# Fitting a minibinder to the aNOP56 subunit

How can a small protein cover greasy side chains while accommodating the charged ones crowded around them? This is the problem posed by a largely helical site on the aNOP56 subunit of the C/D box methylation guide ribonucleoprotein complex.

Target sequence: MFYYLKLIEIFMKCYLVTTFIGVFALDENNKIISFKPFPKDPEKISEKIKSEKIIKEEAELIEELKKKGFDDFVFSVQREGVKFEKENKAENFVRENFSNLALQYKFVESQAELNQLLTKVGIELAKEKIKKAVERDKLVIQAINAVDEINKCLNIFIERLREWYSLHFPEMDRIVKDHEKFAKIVKEFGSRDRIKELKDFAEKSMGAELKEEDIKIIQELSSQIVNLYSLKEKIEKYLEKVLKEIAPNLTELLGATLTAKLIAKAGGLEKLARMTSSTIQLLGAEKALFKYLHGKGKLPKHGLIFMSSYVQKVPEKYRGKVARALASKLSMAAKIDCYSKENRSEKIKKELEERIKEILSKK

Starting minibinder, 76 residues: NEEEEAFLAYENAEDYTFELQEEYKGWHIFVFRVLLEDGSIRFVAEGHNEKDENPFYVMADSAEEALEKARERLDS

Co-folded model of the target and the binder:
């Protein structure tokens, strides 16, 4: 009996609470066993807070406490390969006493010094988040520009394919209006006689019978057109994935394609985030705005955001008010996506939809 | 008034540097270091709320002061 109880008592639990001033080690009774301070350098502190791997101070505490018989370590922050408990009792205790602990352990000499340090660390953390988002927004701009260029290429190539194949099967140009479907049929079947769904038209066709070598080269063009459609789809899926990571609030409001176009027109996510709502409302309407400023037109009511389903769904007389409401939410969403990196999209979307209902219910 | 001056300073700034963000009483506060046309440097706090279409602007001589002005504005 006592032998088994002593074996159970060997397993001692320690909480590692990582804070802006260092790492505290606490036992199950919230007694602080040890503390490893960080360098008093905001940039170095921010690097330790954002780390995905166990930091030096955490590793040193684990080694120290293993020598004292602790062998079960619970982290207050996520690190690779660790037992993590969010908002555990030790973390809450340290949080509630943080200012006193900073003074007690002589990390700072006053509350004012602590507040200044915490503000500087917060600035460094914000800069790192912006830096990461800005790098990937350049990729978004390239990807949406590539989609636009692929669409232009597809228009040119599909017109060539239709004209070339019409030497053999002119009737198909009128029958198959969908460009992607047209290219897929030519790629798969080649000769008109192999197209079962169009057998009656093929038998009565006024087009030439081409040699197999002539059909095959037409099929090579058709194959590349099909590949371009496939590439476009892959780039669009890539855009959706990346934008959900770097701009979830904007993406929830506009979808990936329109968000990408807005970021591209602004010249980056951070540039978009700096814009006021009135600037966002008119983004993409530069030609109409130029005419207005030179006395040759009316002030435009909206730009790219006109293509939003929120604006398109409402009668024309409400589109101005809806576009303004949308631009206001986009201004906030862009700032949150760029600077705070929180996903508030459900709340922002709900408030936008309630505002639109209000606009539609008022005369 | 002071908030209108802060807005104009923000909208007409030559350059912007993001300083910090804080959530306070349901508002998102963003603080920017702005370079004005006259070459001076000021700090503008911009406050957003999901329920209000009208952000507010306050201006100060440091990021900490701009944030505190934003908090005081929301406390009153």
């Amino acid at each position: 009996m006592f032998y088994y109880l002593k074996l159970i008592e060997i397993f001692m639990k320690c909480y590692l609470v990582t804070t802006f001033i260092g790492v505290f080690a606490l036992d199950e009774n919230n007694k602080i066993i040890s503390f490893k301070p960080f360098p008093k350098d905001p940039e170095k502190i921010s690097e330790k807070i954002k780390s995905e791997k166990i930091i030096k101070e955490e590793a040193e505490l684990i080694e120290e406490l293993k020598k004292k018989g602790f062998d079960d370590f619970v982290f207050s922050v996520q690190r690779e390969g660790v037992k993590f408990e969010k908002e555990n009792k030790a973390e809450n205790f340290v949080r509630e006493n943080f200012s006193n602990l900073a003074l007690q352990y002589k990390f700072v000499e006053s509350q004012a010094e602590l507040n200044q340090l915490l503000t500087k660390v917060g600035i460094e953390l914000a800069k790192e988040k912006i830096k990461k988002a800005v790098e990937r927004d350049k990729l978004v701009i390239q990807a949406i520009n590539a989609v636009d260029e692929i669409n232009k290429c597809l228009n040119i190539f599909i017109e060539r394919l239709r004209e070339w194949y019409s030497l053999h099967f002119p009737e198909m140009d009128r029958i198959v209006k969908d460009h992607e479907k047209f290219a897929k049929i030519v790629k798969e079947f080649g000769s008109r006689d192999r197209i079962k769904e169009l057998k009656d038209f093929a038998e009565k066709s006024m087009g030439a019978e081409l040699k197999e070598e002539d059909i095959k080269i037409i099929q090579e063009l058709s194959s590349q057109i099909v590949n371009l459609y496939s590439l476009k789809e892959k780039i669009e899926k890539y855009l959706e994935k990346v934008l959900k990571e770097i701009a979830p609030n904007l993406t929830e409001l506009l979808g990936a394609t329109l968000t990408a176009k807005l970021i591209a027109k602004a010249g980056g996510l951070e540039k978009l985030a700096r814009m006021t709502s009135s600037t966002i409302q008119l983004l993409g309407a530069e030609k109409a705005l130029f005419k207005y400023l030179h006395g040759k037109g009316k002030l435009p009511k909206h730009g790219l955001i006109f293509m939003s389903s929120y604006v398109q769904k409402v009668p024309e007389k409400y589109r101005g008010k809806v576009a303004r409401a949308l631009a206001s939410k986009l201004s906030m969403a862009a700032k949150i996506d760029c600077y705070s990196k929180e996903n508030r999209s459900e709340k922002i979307k709900k408030e936008l939809e309630e505002r639109i209902k209000e606009i539609l219910s008022k005369k | 008034n002071e908030e209108e001056e802060a807005f104009l300073a923000y909208e007409n700034a030559e350059d912007y540097t993001f300083e910090l963000q804080e959530e306070y009483k349901g508002w998102h506060i963003f603080v920017f270091r702005v370079l004005l046309e006259d070459g001076s440097i000021r700090f503008v706090a911009e406050g957003h709320n999901e329920k209000d279409e009208n952000p507010f602007y306050v201006m100060a001589d440091s990021a900490e002061e701009a944030l505190e002005k934003a908090r005081e504005r929301l406390d009153s």

All structures and binding outcomes here are computational estimates, and none has been measured. Each mutant carries two swaps in the binder and is compared with the parent, the best design so far. Because swaps come in pairs, neither can take sole credit or blame.

## Tyrosine 16 to phenylalanine, phenylalanine 18 to arginine

What happens when the first strand loses a hydroxyl and gains a charge? The mutant is a far poorer predicted binder, and the parent stays.

The parent's Tyr16 hydrogen-bonds through its backbone to target Arg274, while Phe18 rests against target Ile130 and Tyr339. The mutant cannot be placed reliably, but arginine plausibly suits that nonpolar patch poorly.

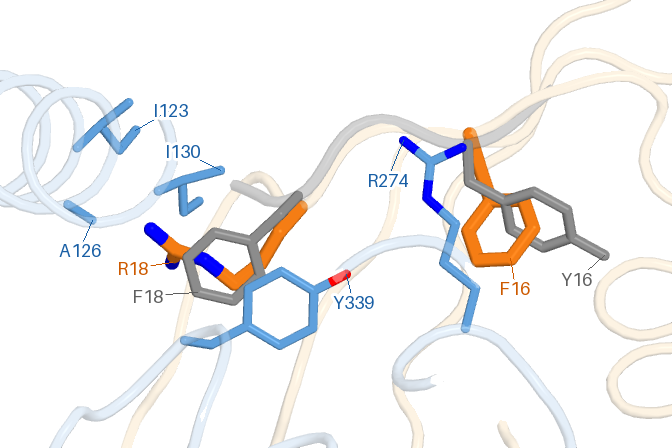
Phenylalanine 18 to arginine and tyrosine 16 to phenylalanine, with old side chains gray, new ones orange, and target residues, including Ile130, Arg274 and Tyr339, blue. In every panel, a dashed line is a polar contact in that particular model; the discussion ignores those that don't recur across predictions.

## Lysine 51 to glutamate, glutamate 64 to arginine

How do charge reversals in a loop and the second helix fare? They underperform badly in silico and are dropped.

Binder Lys51 lies against target Glu351, whereas Glu64 has no lasting partner. The new geometry is uncertain, though a glutamate at 51 could repel its acidic neighbor.

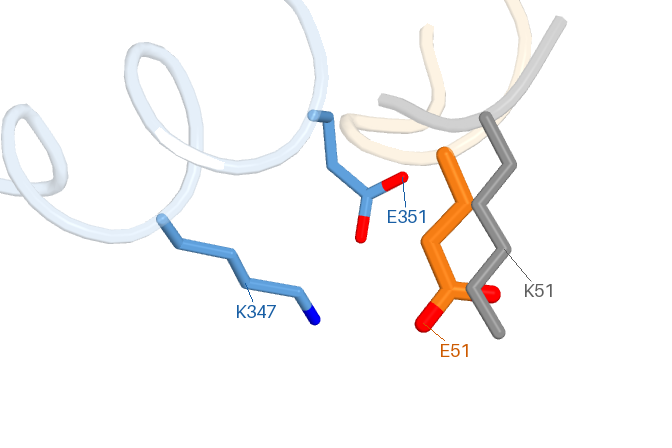
Lysine 51 to glutamate, with target Lys347 and Glu351.

## Histidine 48 to tryptophan, glutamate 53 to valine

Does the site welcome greasier residues on the third strand and the following loop? This pair is computed to be highly unfavorable and is discarded.

In the parent, His48 touches target Met332 and Lys335, and Glu53 forms a salt bridge with target Arg355. No dependable binding mode emerges afterward. Valine cannot form that bridge, and tryptophan may be too bulky.

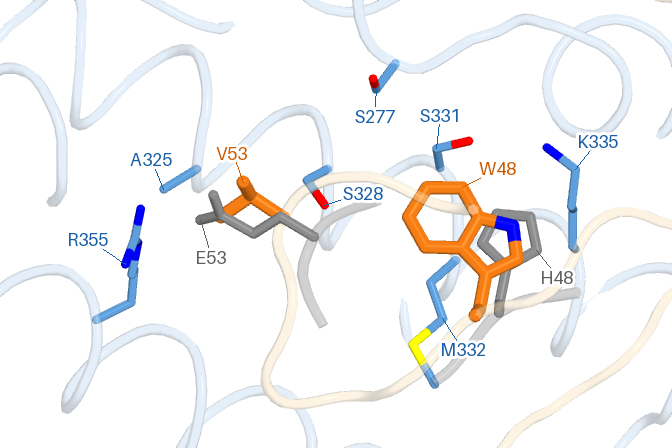
Histidine 48 to tryptophan and glutamate 53 to valine, with target Met332, Lys335 and Arg355.

## Histidine 28 to tyrosine, histidine 48 to phenylalanine

What if two strand histidines become larger aromatics? The result is a poorer predicted binder, so both histidines remain.

On the second strand, binder His28 meets target Ile336 and Arg344, while His48 sits by target Met332. Larger rings might crowd these spots, although the mutant's placement is too doubtful to tell.

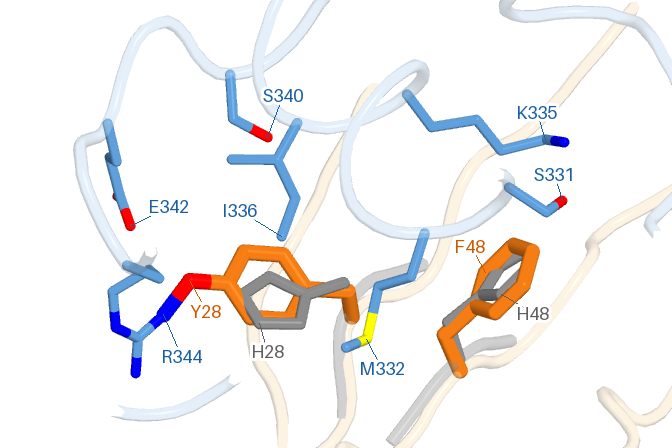
Histidine 28 to tyrosine and histidine 48 to phenylalanine, with target Met332, Ile336 and Arg344.

## Glutamate 50 to lysine, glutamate 53 to threonine

How does the loop respond to replacing two acids? The mutant heavily underperforms in silico and is set aside.

The parent's Glu50 pairs with target Arg344 and Lys347, and its Glu53 with target Arg355. New contacts are unresolved, but neither replacement can make those salt bridges, and lysine probably adds repulsion.

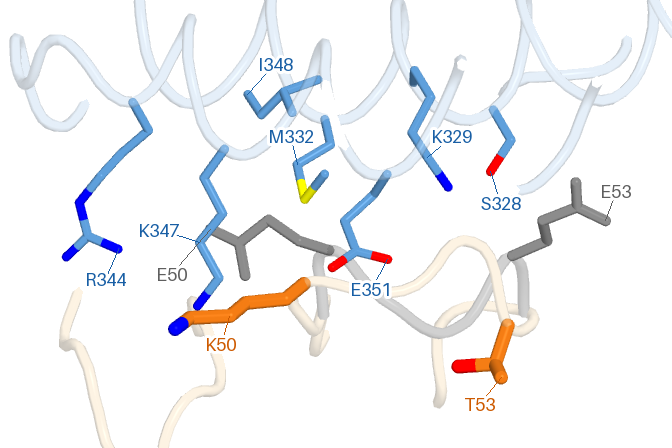
Glutamate 50 to lysine and glutamate 53 to threonine, overlaid on the parent's pose, with target Arg344 and Lys347.

## Phenylalanine 18 to threonine, glutamate 46 to tryptophan

What follows when the first strand gives up an aromatic and the third gains one? The swaps are computed to be strongly unfavorable, and neither is kept.

Binder Glu46 forms a salt bridge with target Lys335, which tryptophan cannot do. Threonine would also cover less of target Ile130 and Tyr339. Both explanations are inferences, since the modelled complex is unreliable.

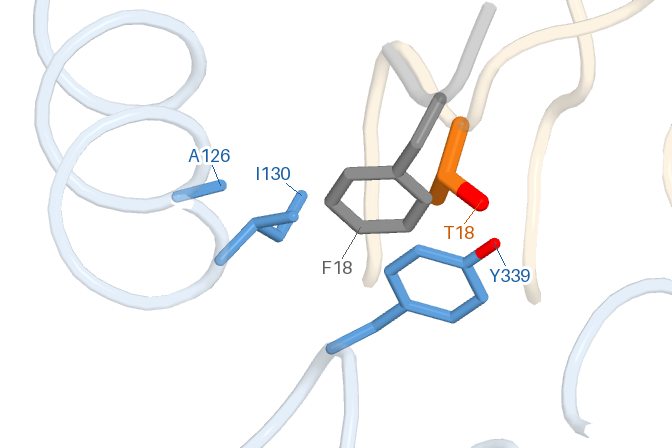
Phenylalanine 18 to threonine, overlaid on the parent's pose, with target Ile130 and Tyr339.

## Phenylalanine 30 to tyrosine, asparagine 49 to phenylalanine

Does a hydroxyl on the second strand help alongside a ring in the loop? The combination underperforms in silico, leaving the parent in place.

Binder Phe30 nestles among target Lys335, Ile336 and Tyr339, while Asn49 only grazes target Met332. The mutant's fit is unclear, but burying a hydroxyl could be costly.

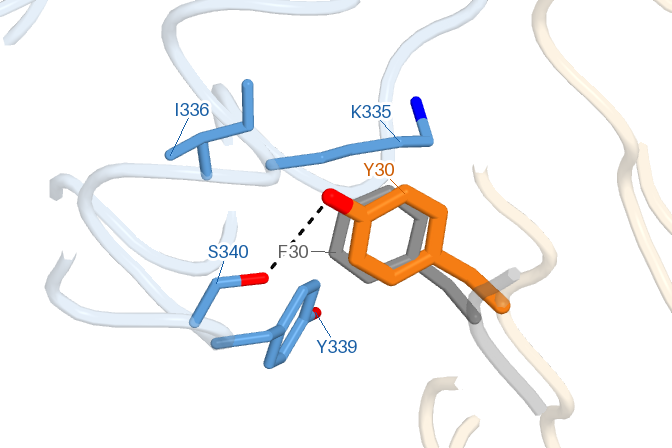
Phenylalanine 30 to tyrosine, with target Lys335, Ile336 and Tyr339.

## Phenylalanine 18 to leucine, tyrosine 57 to tryptophan

How does leucine on the first strand fare with tryptophan on the fourth? This much poorer predicted binder is not carried forward.

Binder Tyr57 merely brushes target Thr276, and the mutant has no trustworthy orientation. Leucine is still greasy, so target Ile130 and Tyr339 may prefer the shape of binder Phe18, though tryptophan could also be responsible.

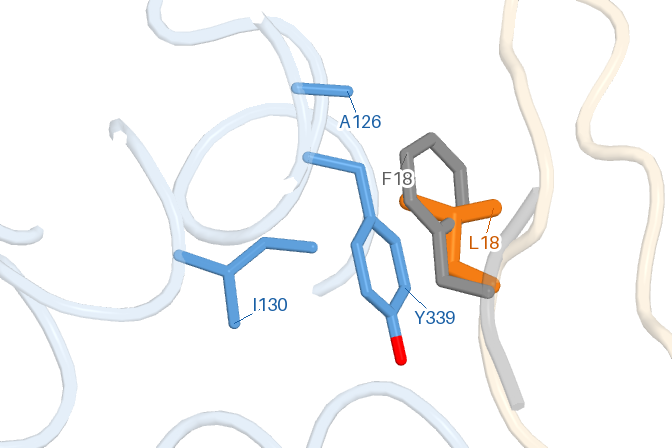
Phenylalanine 18 to leucine, overlaid on the parent's pose, with target Ile130 and Tyr339.

## Glutamate 23 to aspartate, asparagine 49 to methionine

What comes of a shorter first-strand acid and a loop methionine? Together they are computed to be very unfavorable and are dropped.

Binder Glu23 bridges to target Arg344 but also lies near the like charge of target Glu342. Aspartate might lose the attraction and keep the repulsion, or a greasy residue 49 might disturb the loop. The structure is too uncertain to decide.

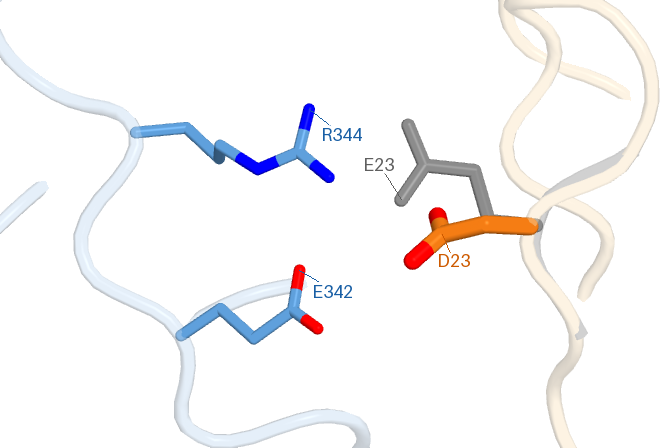
Glutamate 23 to aspartate, overlaid on the parent's pose, with target Glu342 and Arg344.

## Asparagine 49 to histidine, aspartate 52 to glutamate

What do two polar swaps in the loop do? They give a better predicted binder, which becomes the parent.

Binder His49 skims target Met332 as asparagine does, and Glu52 just reaches target Lys329, where aspartate has no stable contact. Binder Glu53 loses its packing against target Ser328 and Arg355. These contacts do not explain the gain.

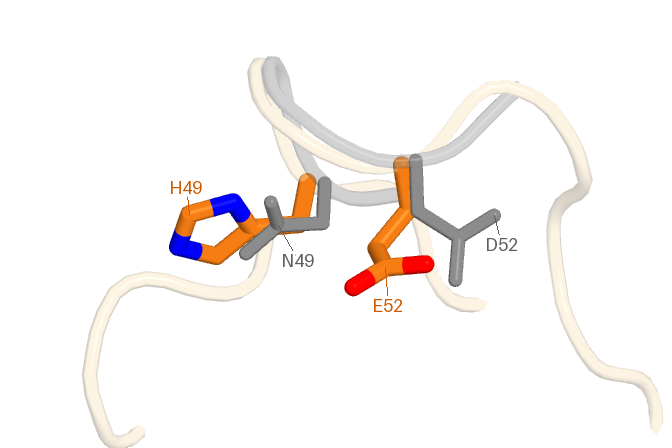
Asparagine 49 to histidine and aspartate 52 to glutamate, with no target residue close enough to draw.

## Phenylalanine 30 to serine, glutamate 64 to lysine

How does a small second-strand residue combine with a helix charge reversal? The mutant underperforms by a wide margin in silico and is discarded.

In this parent, Glu64 only brushes target Gln116 and Thr119. The mutant cannot be positioned with confidence, but serine would probably sacrifice the ring's packing against target Lys335, Ile336 and Tyr339.

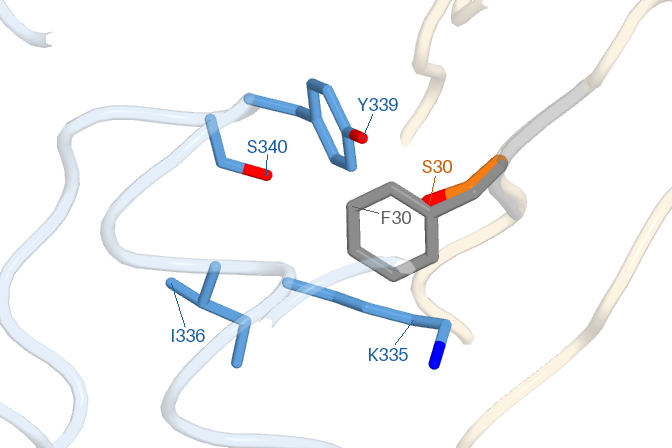
Phenylalanine 30 to serine, overlaid on the parent's pose, with target Lys335, Ile336 and Tyr339.

## Histidine 48 to threonine, glutamate 50 to asparagine

Do smaller, neutral residues suit the third strand and loop? They yield a far poorer predicted binder, so the parent stands.

Binder His48 and Glu50 both touch target Met332, and Glu50 also lies against target Lys347 and Ile348. Shorter side chains may leave this surface uncovered, although their contacts remain undetermined.

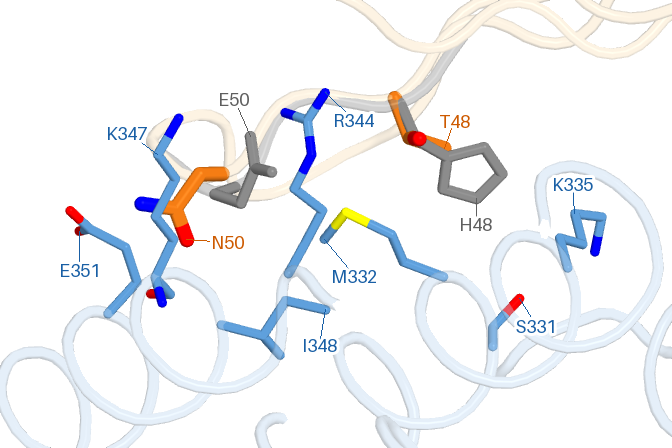
Glutamate 50 to asparagine and histidine 48 to threonine, overlaid on the parent's pose, with target Met332 and Lys347.

## Tyrosine 10 to leucine, tyrosine 16 to arginine

What if tyrosines on the first helix and first strand are both replaced? The pair is computed to be unfavorable and is not kept.

Binder Tyr10 hydrogen-bonds to the backbone of target Arg274 and touches target Thr276, whereas Leu10 makes no persistent contact. Binder Arg16 keeps the backbone hydrogen bond and packing with target Arg274 and adds a bond to its backbone, but brings like charges together. Lost contacts, repulsion or both may be responsible.

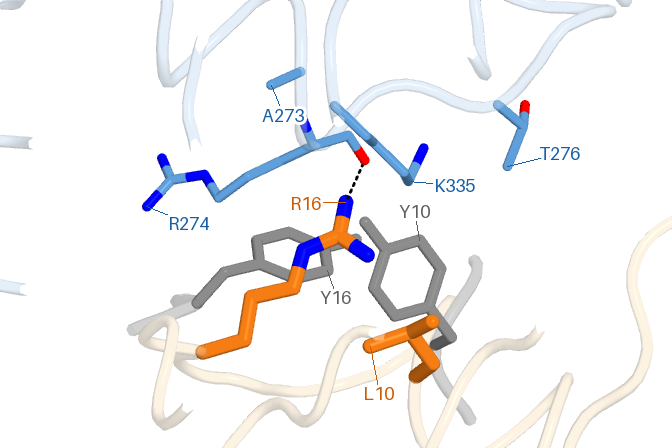
Tyrosine 16 to arginine and tyrosine 10 to leucine, with target Arg274 and Thr276.

## Phenylalanine 18 to tryptophan, phenylalanine 30 to tyrosine

How do larger aromatics on the first two strands perform? They underperform severely in silico, and both phenylalanines stay.

Both parent rings lean on target Tyr339. No convincing arrangement is found for the mutant, and this patch may have little tolerance for added bulk or polarity.

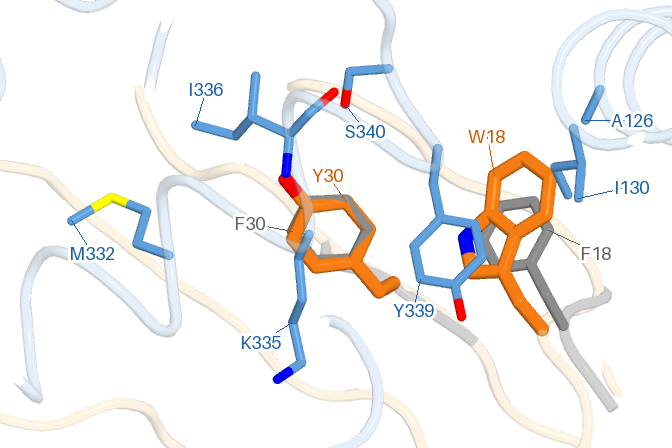
Phenylalanine 18 to tryptophan and phenylalanine 30 to tyrosine, overlaid on the parent's pose, with target Ile130 and Tyr339.

## Tyrosine 16 to lysine, histidine 28 to glutamine

What happens when two strand rings give way to flexible side chains? The mutant is a far better predicted binder and becomes the parent.

Binder Lys16 retains the backbone hydrogen bond and packing with target Arg274. Binder Gln28 still touches target Arg344 but leaves Ile336. Elsewhere, binder Asp15 gains a salt bridge to target Arg274, and binder Glu50 meets target Glu351. Flexibility may let the interface settle differently, and positive charge at 16 appears tolerable.

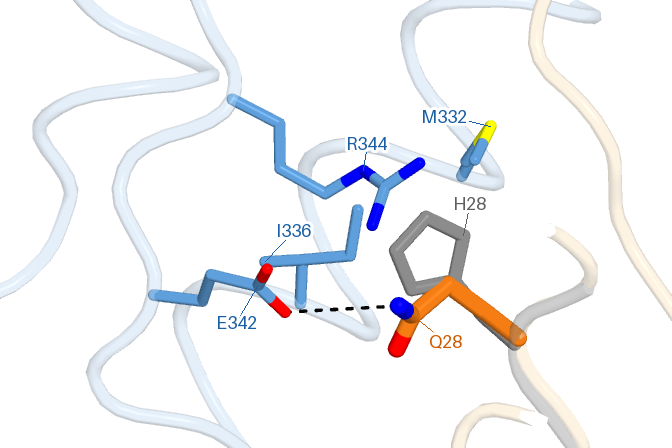
Histidine 28 to glutamine, with target Ile336 and Arg344.

## Glutamate 23 to lysine, histidine 48 to methionine

How does a first-strand charge reversal fare with a third-strand methionine? The mutant outperforms the parent in silico, and both swaps are kept.

Binder Lys23 gives up the salt bridge to target Arg344 and forms one with target Glu342, previously a like-charged neighbor. Binder Met48 keeps contact with target Met332 and Lys335 and adds Ser331, perhaps fitting where rings are too rigid and threonine too short.

Binder Glu11 and Gln21 gain contacts with target Thr276 and Tyr339, respectively. Meanwhile, binder Phe18, Phe30 and Glu50 lose theirs with target Ala126, Ile336 and Ile348.

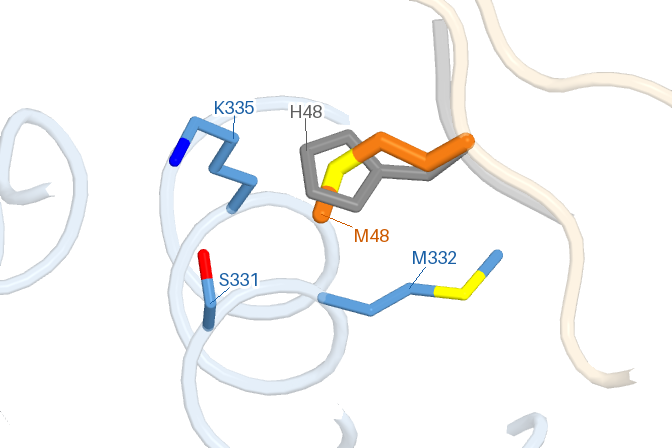
Histidine 48 to methionine, with target Ser331, Met332 and Lys335.

## What this target wants from a binder

The last mutant is the best overall and a far better predicted binder than the start. It carries Lys16, Lys23, Gln28, Met48, His49 and Glu52.

Its sequence: NEEEEAFLAYENAEDKTFELQEKYKGWQIFVFRVLLEDGSIRFVAEGMHEKEENPFYVMADSAEEALEKARERLDS

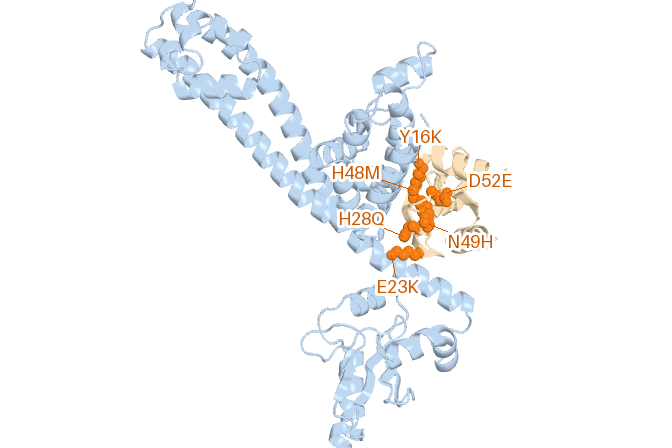
The whole final complex, with the target pale blue, the binder pale orange and side chains that differ from the start as orange spheres.

The predictions favor a core of binder phenylalanines at 18, 30 and 32, covering target Ile130, Tyr339 and Lys335, with flexible Met48 against target Met332. Around it they favor matched charges: binder Asp15, Glu46, Glu50 and Glu53 face target Arg274, Lys335, Arg344 and Arg355, respectively, while binder Lys23 and Lys51 face target Glu342 and Glu351. Hydrogen bonds complete the modelled interface, from binder Tyr10 and the Lys16 backbone to target Arg274, and from binder Gln21 and Gln28 to target Ser340 and Arg344.

Although paired swaps leave individual effects uncertain, the predictions argue against replacing binder Phe18 or Phe30, putting larger rings at 48, removing the acids at 46, 50 and 53, or making 51 acidic.